# An antibody Fv against an aspartate/glutamate racemase family protein

The target is an aspartate/glutamate racemase family protein from Enterobacteriaceae, and the sequence used here may be just one domain of it. The site lies mainly on two helices and the loop that follows the second.

Target sequence: MKKLGLIGGTGPESTLLYYRKFVYEANKRIGDTFFPSLTIESINVYDVLAMCGREDYEALTKYLAKAVGNLVAAGAEVVALTGNTPHIVFNELQSCTTVPLTCSPLISTPRC

Starting Fv: VH: QVKLQQSGAEFVKAGASVKLSCKTSGYDEDYVFLHWVKQSPGQGLEWIGEIYPESGYQNYNQKFKGKATLTVDKSSSTAYMHLNSLTSEDSAVYYCTSFLFVSDSWGQGTTVTVSS VL: DIELTQSPLSLPVSLGDQASISCTSSQSLLSFNGNNYLHWYLQKPGQSPKLLIYTASYRYSGVPDRFSGSGSGTDFTLKISRVEAADLGIYFCSQIFGGSLTFGGGTKLEIK

Backbone model:
């Protein structure tokens, strides 16, 4: 299983829900004695909201790219975004790096 | 907007090494993934690798492992690509780019000409 | 690695004609969120490549609406509804899916 990096803090309660869902869904699918490895980069949602409020999507993309860089430096092999607001620039973020991105915890939802 | 300024043309002998530079400027220039791309004669494009200057994270095209080494100097906001053991097959135009689709940014390219 | 095959390699047209360029991927570029991570660039003579279309069908800022991208999975098409002299150059498709970045071989658009 690839190591997950999670961009969290967007907001904090959403991050807790995604963490719980990811860990227990992986446990259900893989085995009773398995919890997945992960790293969380918790960012400030108010910075994200400020960038969105002024429509500075270049700044938002760079801000999230920093979180991706930190996660891969910690060993993440795939990076997930949490919260609806960071997903505004998902395509831009995925297109600026070879690091694989996903938009939600590991259950097969087609919508992001 | 991030701007990318590349170093000038290089004329080098086979077997030598060359170090190309890409200076970034603009807002938050240290917080972009920076990529290097080779354009061979006959116009093919090949991705060489990427570096994230803040953390030093790197990922290389397997074909260029051992040929290219990517580094950064954060104090000068300059990324470097070192090419070793040059042959005529290394003669190409080399670009740096951020692949930021909100503000597409490519350097002007650096021509490397390898002579025997 | 994911291979991208472009056709044709050379496309001579008259001004005002429609042009169509194909890009075929060795693996599906369709992501879990329904997006196809295929991009199109134009390189005019003596210039660096410039982004035209990202994520199969989205026009980059300032790109005229006579450029359109389509396709899904493995087969993608770039269309120019009315070719102008400024469209002369080499067109590349690219992808950044599955941990690497590759380019198609290029299509040279030539005015007759």
């Amino acid at each position: 299983m690839k190591k997950l990096g999670l961009i969290g803090g967007t907001g904090p309660e959403s991050t807790l829900l995604y963490y719980r869902k990811f860990v227990y869904e992986a446990n259900k699918r893989i085995g009773d004695t398995f919890f997945p490895s992960l790293t969380i980069e918790s960012i400030n949602v108010y910075d994200v909201l400020a960038m969105c409020g002024r429509e500075d999507y270049e700044a938002l993309t760079k801000y999230l790219a920093k979180a991706v860089g930190n996660l891969v430096a910690a060993g993440a092999e795939v990076v997930a975004l949490t919260g609806n607001t960071p997903h505004i620039v998902f395509n831009e973020l995925q297109s600026c790096t070879t690091v694989p991105l996903t938009c939600s915890p590991l259950i097969s939802t087609p919508r992001c | 907007q991030v701007k990318l300024q590349q170093s000038g043309a290089e004329f080098v002998k086979a077997g030598a090494s060359v170090k190309l530079s890409c200076k970034t400027s603009g807002y938050d220039e240290d917080y972009v993934f920076l990529h290097w791309v080779k354009q061979s004669p006959g116009q093919g494009l090949e991705w060489i690798g990427e570096i994230y200057p803040e953390s030093g994270y790197q990922n290389y095209n397997q074909k260029f492992k051992g040929k290219a080494t990517l580094t950064v100097d954060k104090s000068s906001s300059t990324a470097y690509m070192h090419l070793n053991s040059l042959t005529s097959e290394d003669s190409a135009v080399y670009y740096c780019t951020s692949f930021l689709f909100v503000s597409d940014s490519w350097g002007q390219g650096t021509t490397v000409t390898v002579s025997s | 690695d994911i291979e991208l095959t472009q056709s044709p390699l050379s496309l001579p047209v008259s001004l005002g004609d429609q042009a169509s360029i194909s890009c075929t991927s060795s693996q599906s570029l369709l992501s879990f969120n329904g997006n196809n991570y295929l991009h199109w660039y134009l390189q005019k003579p003596g210039q660096s490549p410039k982004l035209l279309i990202y994520t199969a069908s989205y026009r980059y800022s300032g790109v005229p609406d006579r450029f359109s991208g389509s396709g899904s999975g493995t087969d993608f098409t770039l269309k120019i509804s009315r070719v102008e002299a400024a469209d002369l150059g080499i067109y590349f498709c690219s992808q950044i899916f599955g941990g690497s970045l590759t380019f198609g071989g290029g299509t040279k658009l030539e005015i007759k």

All structures and outcomes described here are model predictions, and none has been measured experimentally. Numbering runs sequentially along each chain, without an antibody numbering scheme. Antibody residues are marked heavy or light, and unmarked residues belong to the target. Each mutant is built on the parent, the best design so far, and compared with it.

At the start, CDR-H1 and CDR-H2 lie along the helix bearing K62, K66 and G69, while CDR-H3 and CDR-L1 meet the helix running through N91 to C96. Heavy E50, heavy N59 and light I96 gather around the loop at T97 and T98.

## CDR-H1, CDR-H2 and the K62–G69 helix

Heavy F33→K + light N33→R gives a poorer predicted binder. In the parent, heavy F33 rests against V68 and T97, while light N33 only grazes F90, N91, P110 and C112. The mutant cannot be placed reliably, so its contacts are unknown. Putting a charge where a ring meets a largely nonpolar patch is a plausible cost, though either substitution could be responsible.

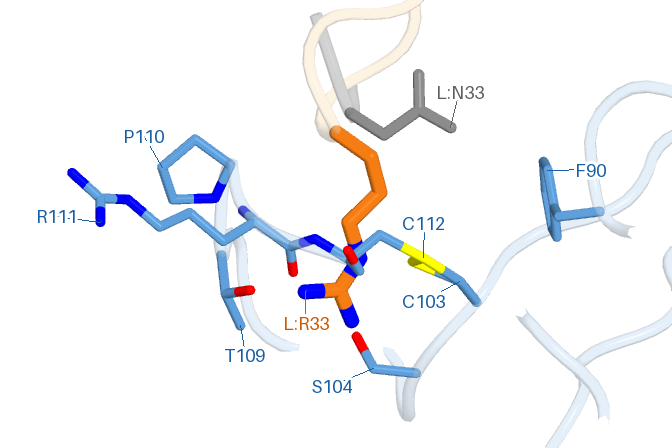
Light N33→R is laid onto the parent's pose near F90, P110, R111 and C112, with the old side chain gray, the new one orange and target residues blue. Each close-up shows one of several predicted models, with close polar atoms joined by dashes; a bond that most other predictions lack is treated as absent in the text.

With heavy Y57→Q + heavy L100→M, predicted binding is weaker. Heavy Y57 originally covers V72 and V99, and heavy L100 lies against K62. No dependable pose emerges, but glutamine would probably cover two valines less well than an aromatic ring does. The starting design remains the parent.

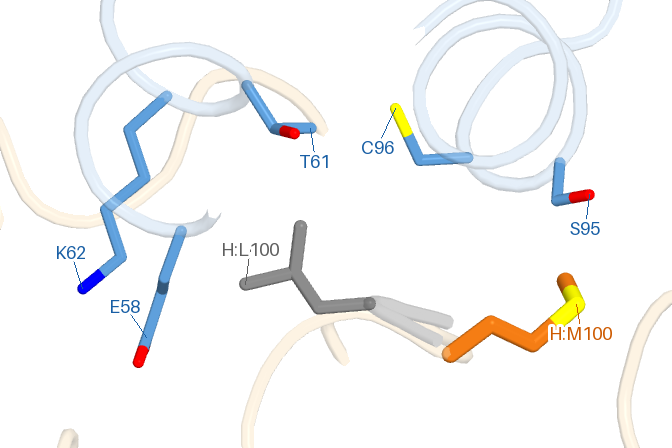
Heavy L100→M is shown with E58, T61, K62, S95 and C96.

Heavy V32→D + light G34→N leaves predicted binding about the same. Heavy position 32 trades a nonpolar contact with K62 for a salt bridge, and light position 34 has no lasting target contact in either form. An exposed salt bridge may only just repay the cost of stripping water from its charges. Neither substitution is kept.

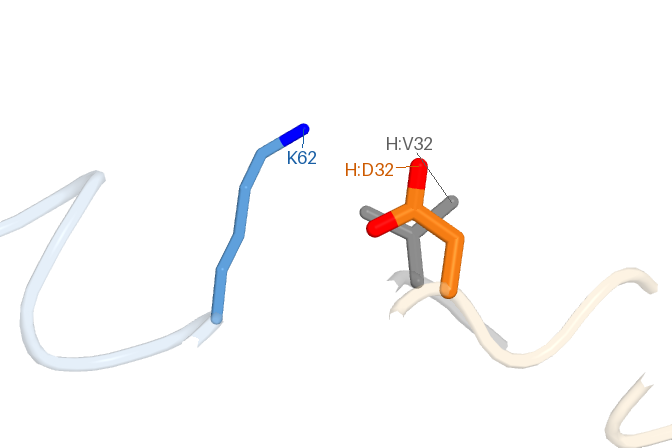
Heavy V32→D is shown beside K62.

Heavy Y52→N + light F32→S is predicted to strengthen binding, and this mutant becomes the parent. Heavy Y52 lies against K66 and G69 and hydrogen-bonds to the K66 backbone, whereas asparagine merely brushes A65 and G69. Light S32 gives up the ring's contacts with T102 and C103. Elsewhere, heavy S55 settles against G69, and heavy S103 loses its hydrogen bond to E58. These changes are mostly losses and do not explain the gain.

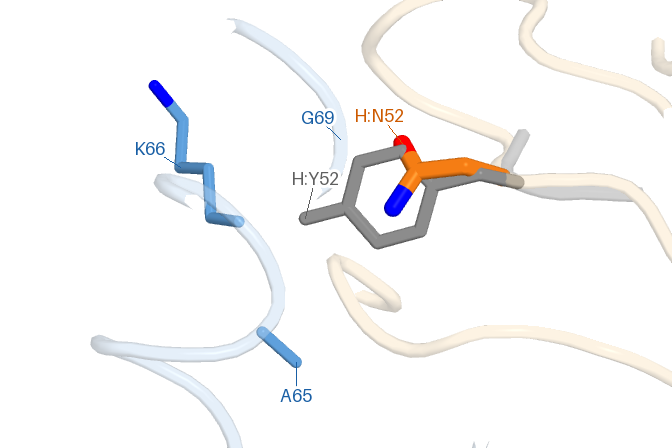
Heavy Y52→N is shown with A65, K66 and G69.

The predicted effect of heavy S55→Y + heavy F101→Y is strongly negative, and the pair is dropped. In the parent, heavy S55 touches G69 and hydrogen-bonds to its backbone, while heavy F101 contacts E92 and S95. The mutant's pose is uncertain. Both substitutions add bulk next to a helix, so crowding at either is possible.

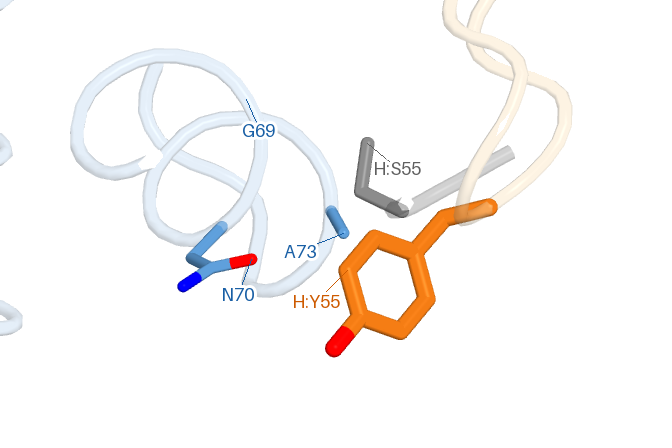
Heavy S55→Y is shown with G69, N70 and A73.

## CDR-H3 between the helices

Heavy F99→L + heavy F101→I makes a better predicted binder, and both substitutions carry forward. Heavy position 99 only skims S95 and C96, before and after. Heavy I101 keeps the contacts with E92 and S95 and adds N91. Heavy Y31 also reaches K62, heavy N52 hydrogen-bonds to the A65 backbone, and heavy S103 regains its bond to E58. Smaller aliphatic side chains may let the loop seat better, although their separate contributions are unknown.

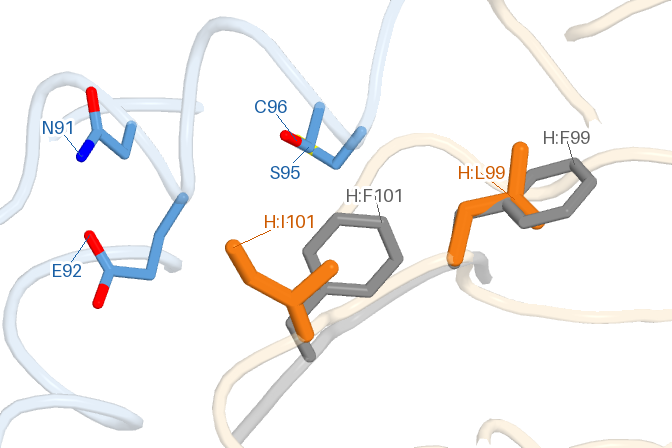
Heavy F101→I and heavy F99→L are shown with N91, E92, S95 and C96.

For heavy N52→V + heavy S103→R, the predicted effect is roughly neutral. Valine still touches G69 but cannot make the side-chain hydrogen bond to the A65 backbone. Arginine replaces a hydrogen bond to E58 with a salt bridge. Light N33 gains contact with R111, while heavy F33 leaves A65 and heavy S55 leaves G69. Gains and losses appear to cancel, and the parent stays.

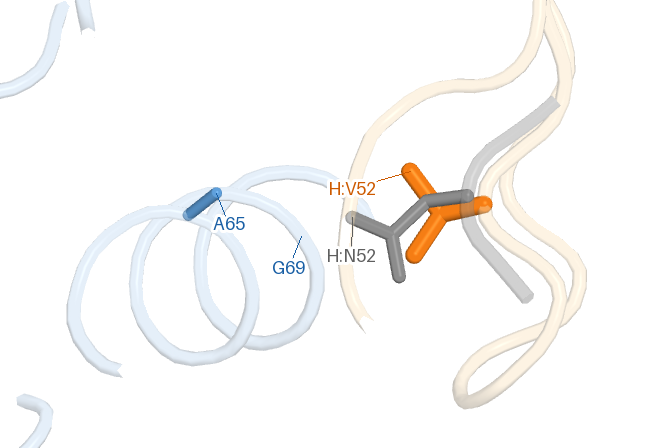
Heavy N52→V is shown with A65 and G69.

## The light chain and the N91–T98 stretch

The mutant with light I96→N is predicted to bind far worse. Isoleucine spans S95, T97 and T98. Asparagine keeps S95 and adds a hydrogen bond to the Q94 backbone, but loses both threonines. Light H39 also loses its hydrogen bond to S95, and light F97 its contact with Q94. This single substitution suggests that nonpolar packing here is worth much more than a new polar bond, perhaps because it also steadies neighboring contacts.

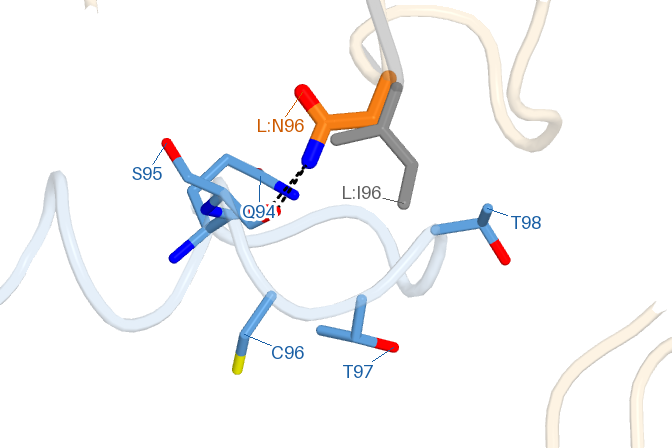
Light I96→N is shown with Q94, S95, C96, T97 and T98.

Predicted binding is much weaker with heavy E54→D + light I96→N. The parent has heavy E54 against K66 and light I96 against S95, T97 and T98, but the mutant finds no convincing pose. Light I96→N is costly enough alone that this result says little about heavy position 54.

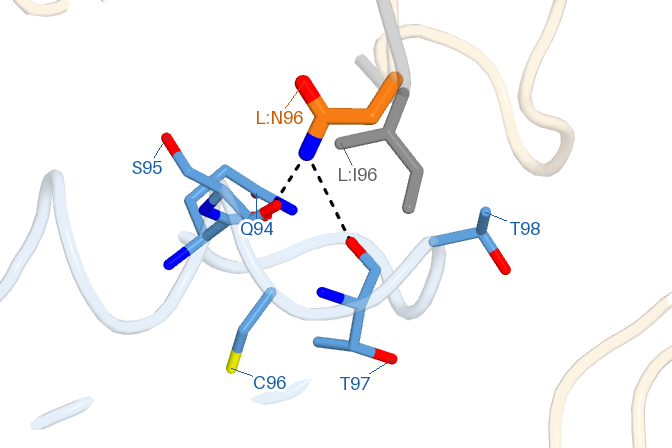
Light I96→N, from the double mutant, is shown with Q94 through T98.

Heavy L100→Y + light N33→S + light N35→Y is predicted to weaken binding greatly. Heavy L100 now touches C96, whereas tyrosine reaches to T61 and K62 and hydrogen-bonds to the backbone of E58 and K62. Light S33 loses contact with C112, light Y35 leans on N91 without the former hydrogen bond, and heavy N52 loses its bond to A65. The new bonds apparently cannot offset these losses, and the parent is unchanged.

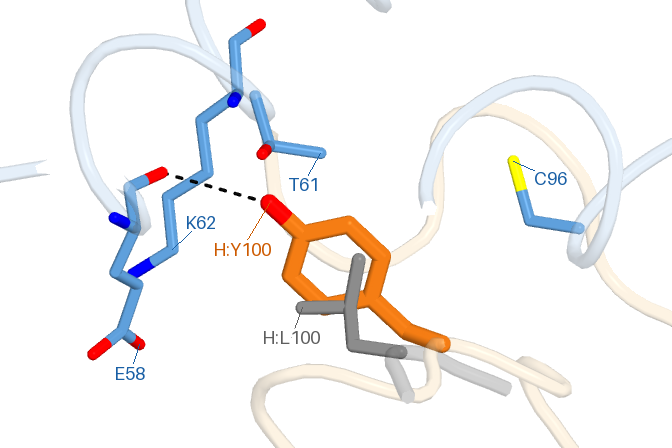
Heavy L100→Y is shown with E58, T61, K62 and C96.

The triple mutant heavy N52→F + heavy V102→R + light Y37→F is predicted to bind better and takes over as parent. Heavy F52 exchanges the backbone hydrogen bond for broader contact across A65, K66 and G69. Heavy R102 leaves E58, stays against the target's Y57 and E92, and forms a salt bridge with E92. Light F37 loses the hydrogen bond to N91 but touches F90 as well as N91 and Q94. Light N35 gains packing against N91, and heavy F33 loses V99. Wider nonpolar contact and charge pairing could both help, but no mutant separates them.

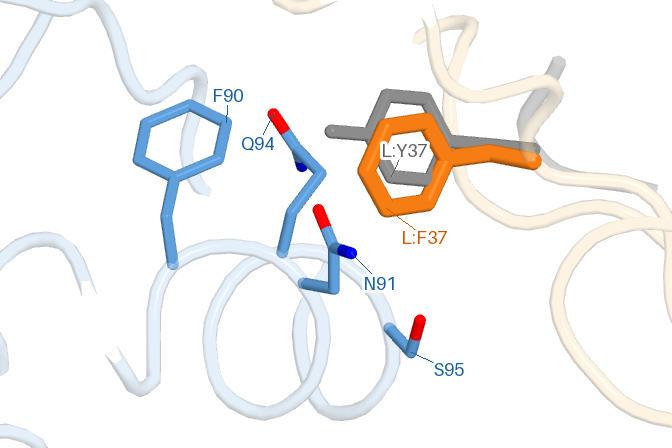
Light Y37→F is shown with F90, N91, Q94 and S95.

## The heavy chain at K66 and C96–T98

With heavy E54→D alone, the predicted effect is positive, and the substitution joins the parent. Glutamate in this parent hardly reaches K66, whereas aspartate forms a salt bridge with it. The charge is identical, so the shorter side chain probably positions it better. Heavy L99 also gains contact with C96, and heavy L100 with E92 and C96, while heavy F33 loses A65, light N35 loses packing against N91, and light F37 loses F90. A useful substitution can thus go unnoticed when paired with a damaging one such as light I96→N.

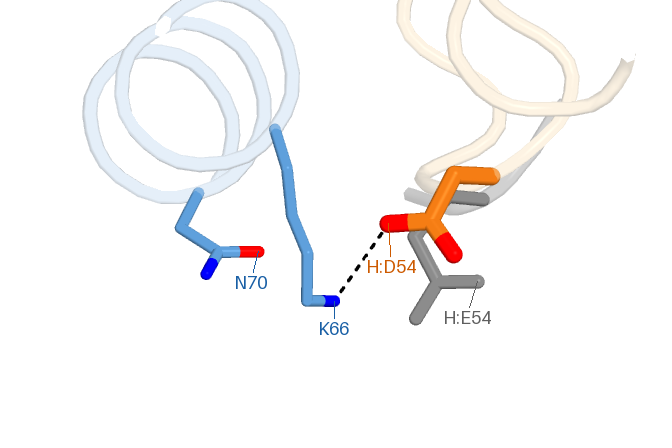
Heavy E54→D is shown with K66 and N70.

Heavy L99→G yields a much poorer predicted binder. Leucine sits against C96, while glycine makes only glancing contact with S95 and C96. Heavy I101 loses its backbone hydrogen bond to E92, and new contacts from light N33 to C103 and light F37 to F90 do not compensate. Glycine likely leaves a gap and loosens CDR-H3, so leucine stays.

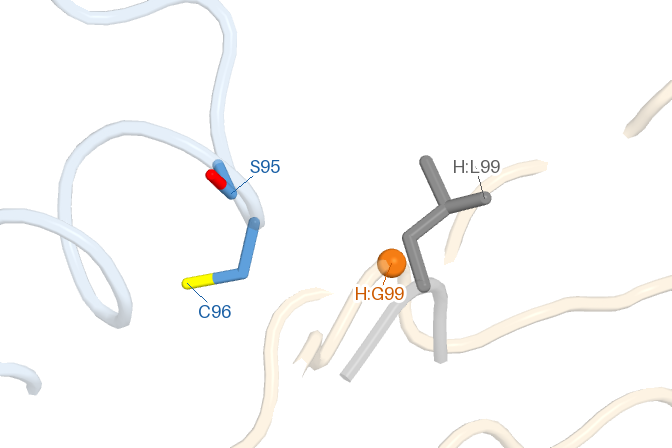
Heavy L99→G is shown with S95 and C96.

With heavy Y27→W + heavy F33→Y + heavy L100→I, predicted binding is far weaker. Heavy position 27 loses its backbone hydrogen bond to K62, while heavy Y33 still contacts C96 and T97. Heavy I100 leaves E92 and C96 and only brushes K62. Light F37 regains F90, but heavy D28 loses K62, heavy S55 loses G69, and heavy L99 loses C96. These chemically conservative substitutions seem together to disturb all three heavy loops, and none is kept.

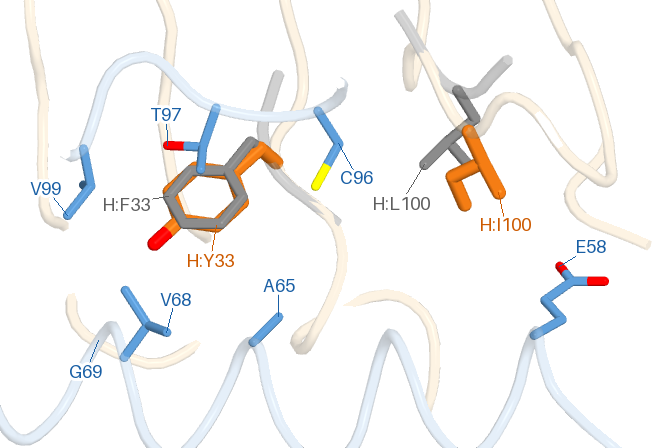
Heavy F33→Y and heavy L100→I are shown with target residues including A65, V68, C96 and T97.

Heavy E50→H + heavy I101→H is predicted to bind much worse. Heavy E50 hydrogen-bonds to T97 and to both the side chain and backbone of T98. Heavy I101 lies along N91, E92 and S95, with a backbone hydrogen bond to E92. The mutant has no trustworthy pose. Histidine probably cannot reproduce the carboxylate's network, and it may also fit poorly in place of isoleucine.

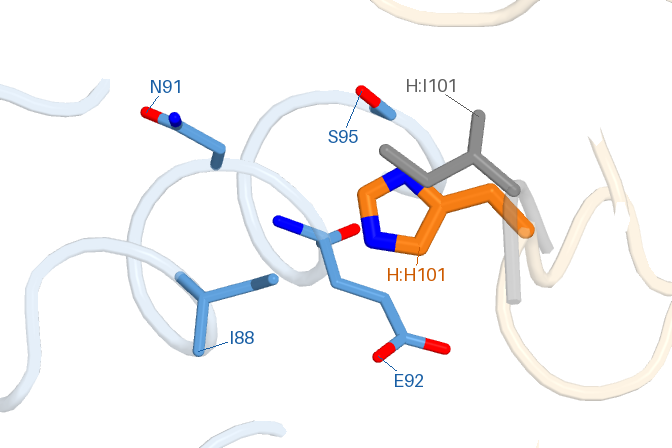
Heavy I101→H is shown with I88, N91, E92 and S95.

## The interface as a whole

The best design is the parent that emerges from heavy E54→D. Relative to the start, it carries heavy Y52→F + heavy E54→D + heavy F99→L + heavy F101→I + heavy V102→R + light F32→S + light Y37→F. It is a far better predicted binder, with a confidently modelled interface.

Final Fv: VH: QVKLQQSGAEFVKAGASVKLSCKTSGYDEDYVFLHWVKQSPGQGLEWIGEIFPDSGYQNYNQKFKGKATLTVDKSSSTAYMHLNSLTSEDSAVYYCTSLLIRSDSWGQGTTVTVSS VL: DIELTQSPLSLPVSLGDQASISCTSSQSLLSSNGNNFLHWYLQKPGQSPKLLIYTASYRYSGVPDRFSGSGSGTDFTLKISRVEAADLGIYFCSQIFGGSLTFGGGTKLEIK

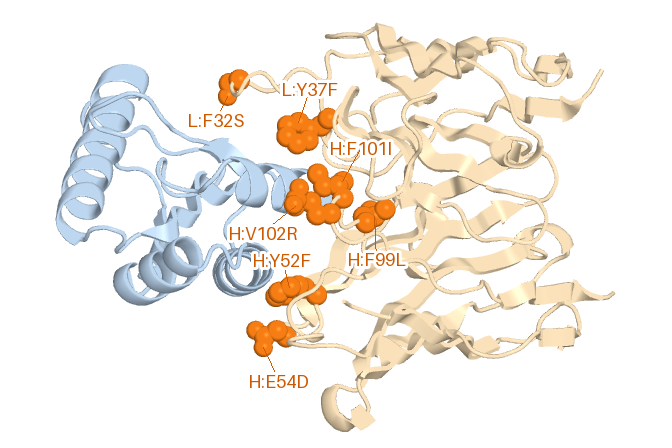
The final complex is shown with the target pale blue, the binder pale orange and the side chains that differ from the start as orange spheres.

The predictions favor nonpolar side chains around S95 to T98. Single substitutions support light I96 and heavy L99 most directly, with heavy F33, heavy L100 and heavy I101 extending the packing. Polar partners persist alongside them: heavy E50 and heavy N59 at the threonines, heavy H35 at the C96 backbone, and light H39 at S95.

On the other helix, the predictions favor a short acidic side chain at heavy position 54 facing K66. Heavy S55 at G69 and heavy Y57 over V72 and V99 appear worth keeping, though each is changed only in combination. Heavy position 52 seems to tolerate several chemistries, and heavy R102 ends up contacting I88 and hydrogen-bonding to E92 through the backbone, so its earlier salt bridge may be dispensable.

The predictions argue against asparagine at light position 96 and glycine at heavy position 99 and, less directly, against replacing heavy F33, heavy E50 or heavy L100. Mutants that add salt bridges to K62 or E58 show no net predicted gain, and a new polar contact is a poor trade if it disturbs the packing around C96.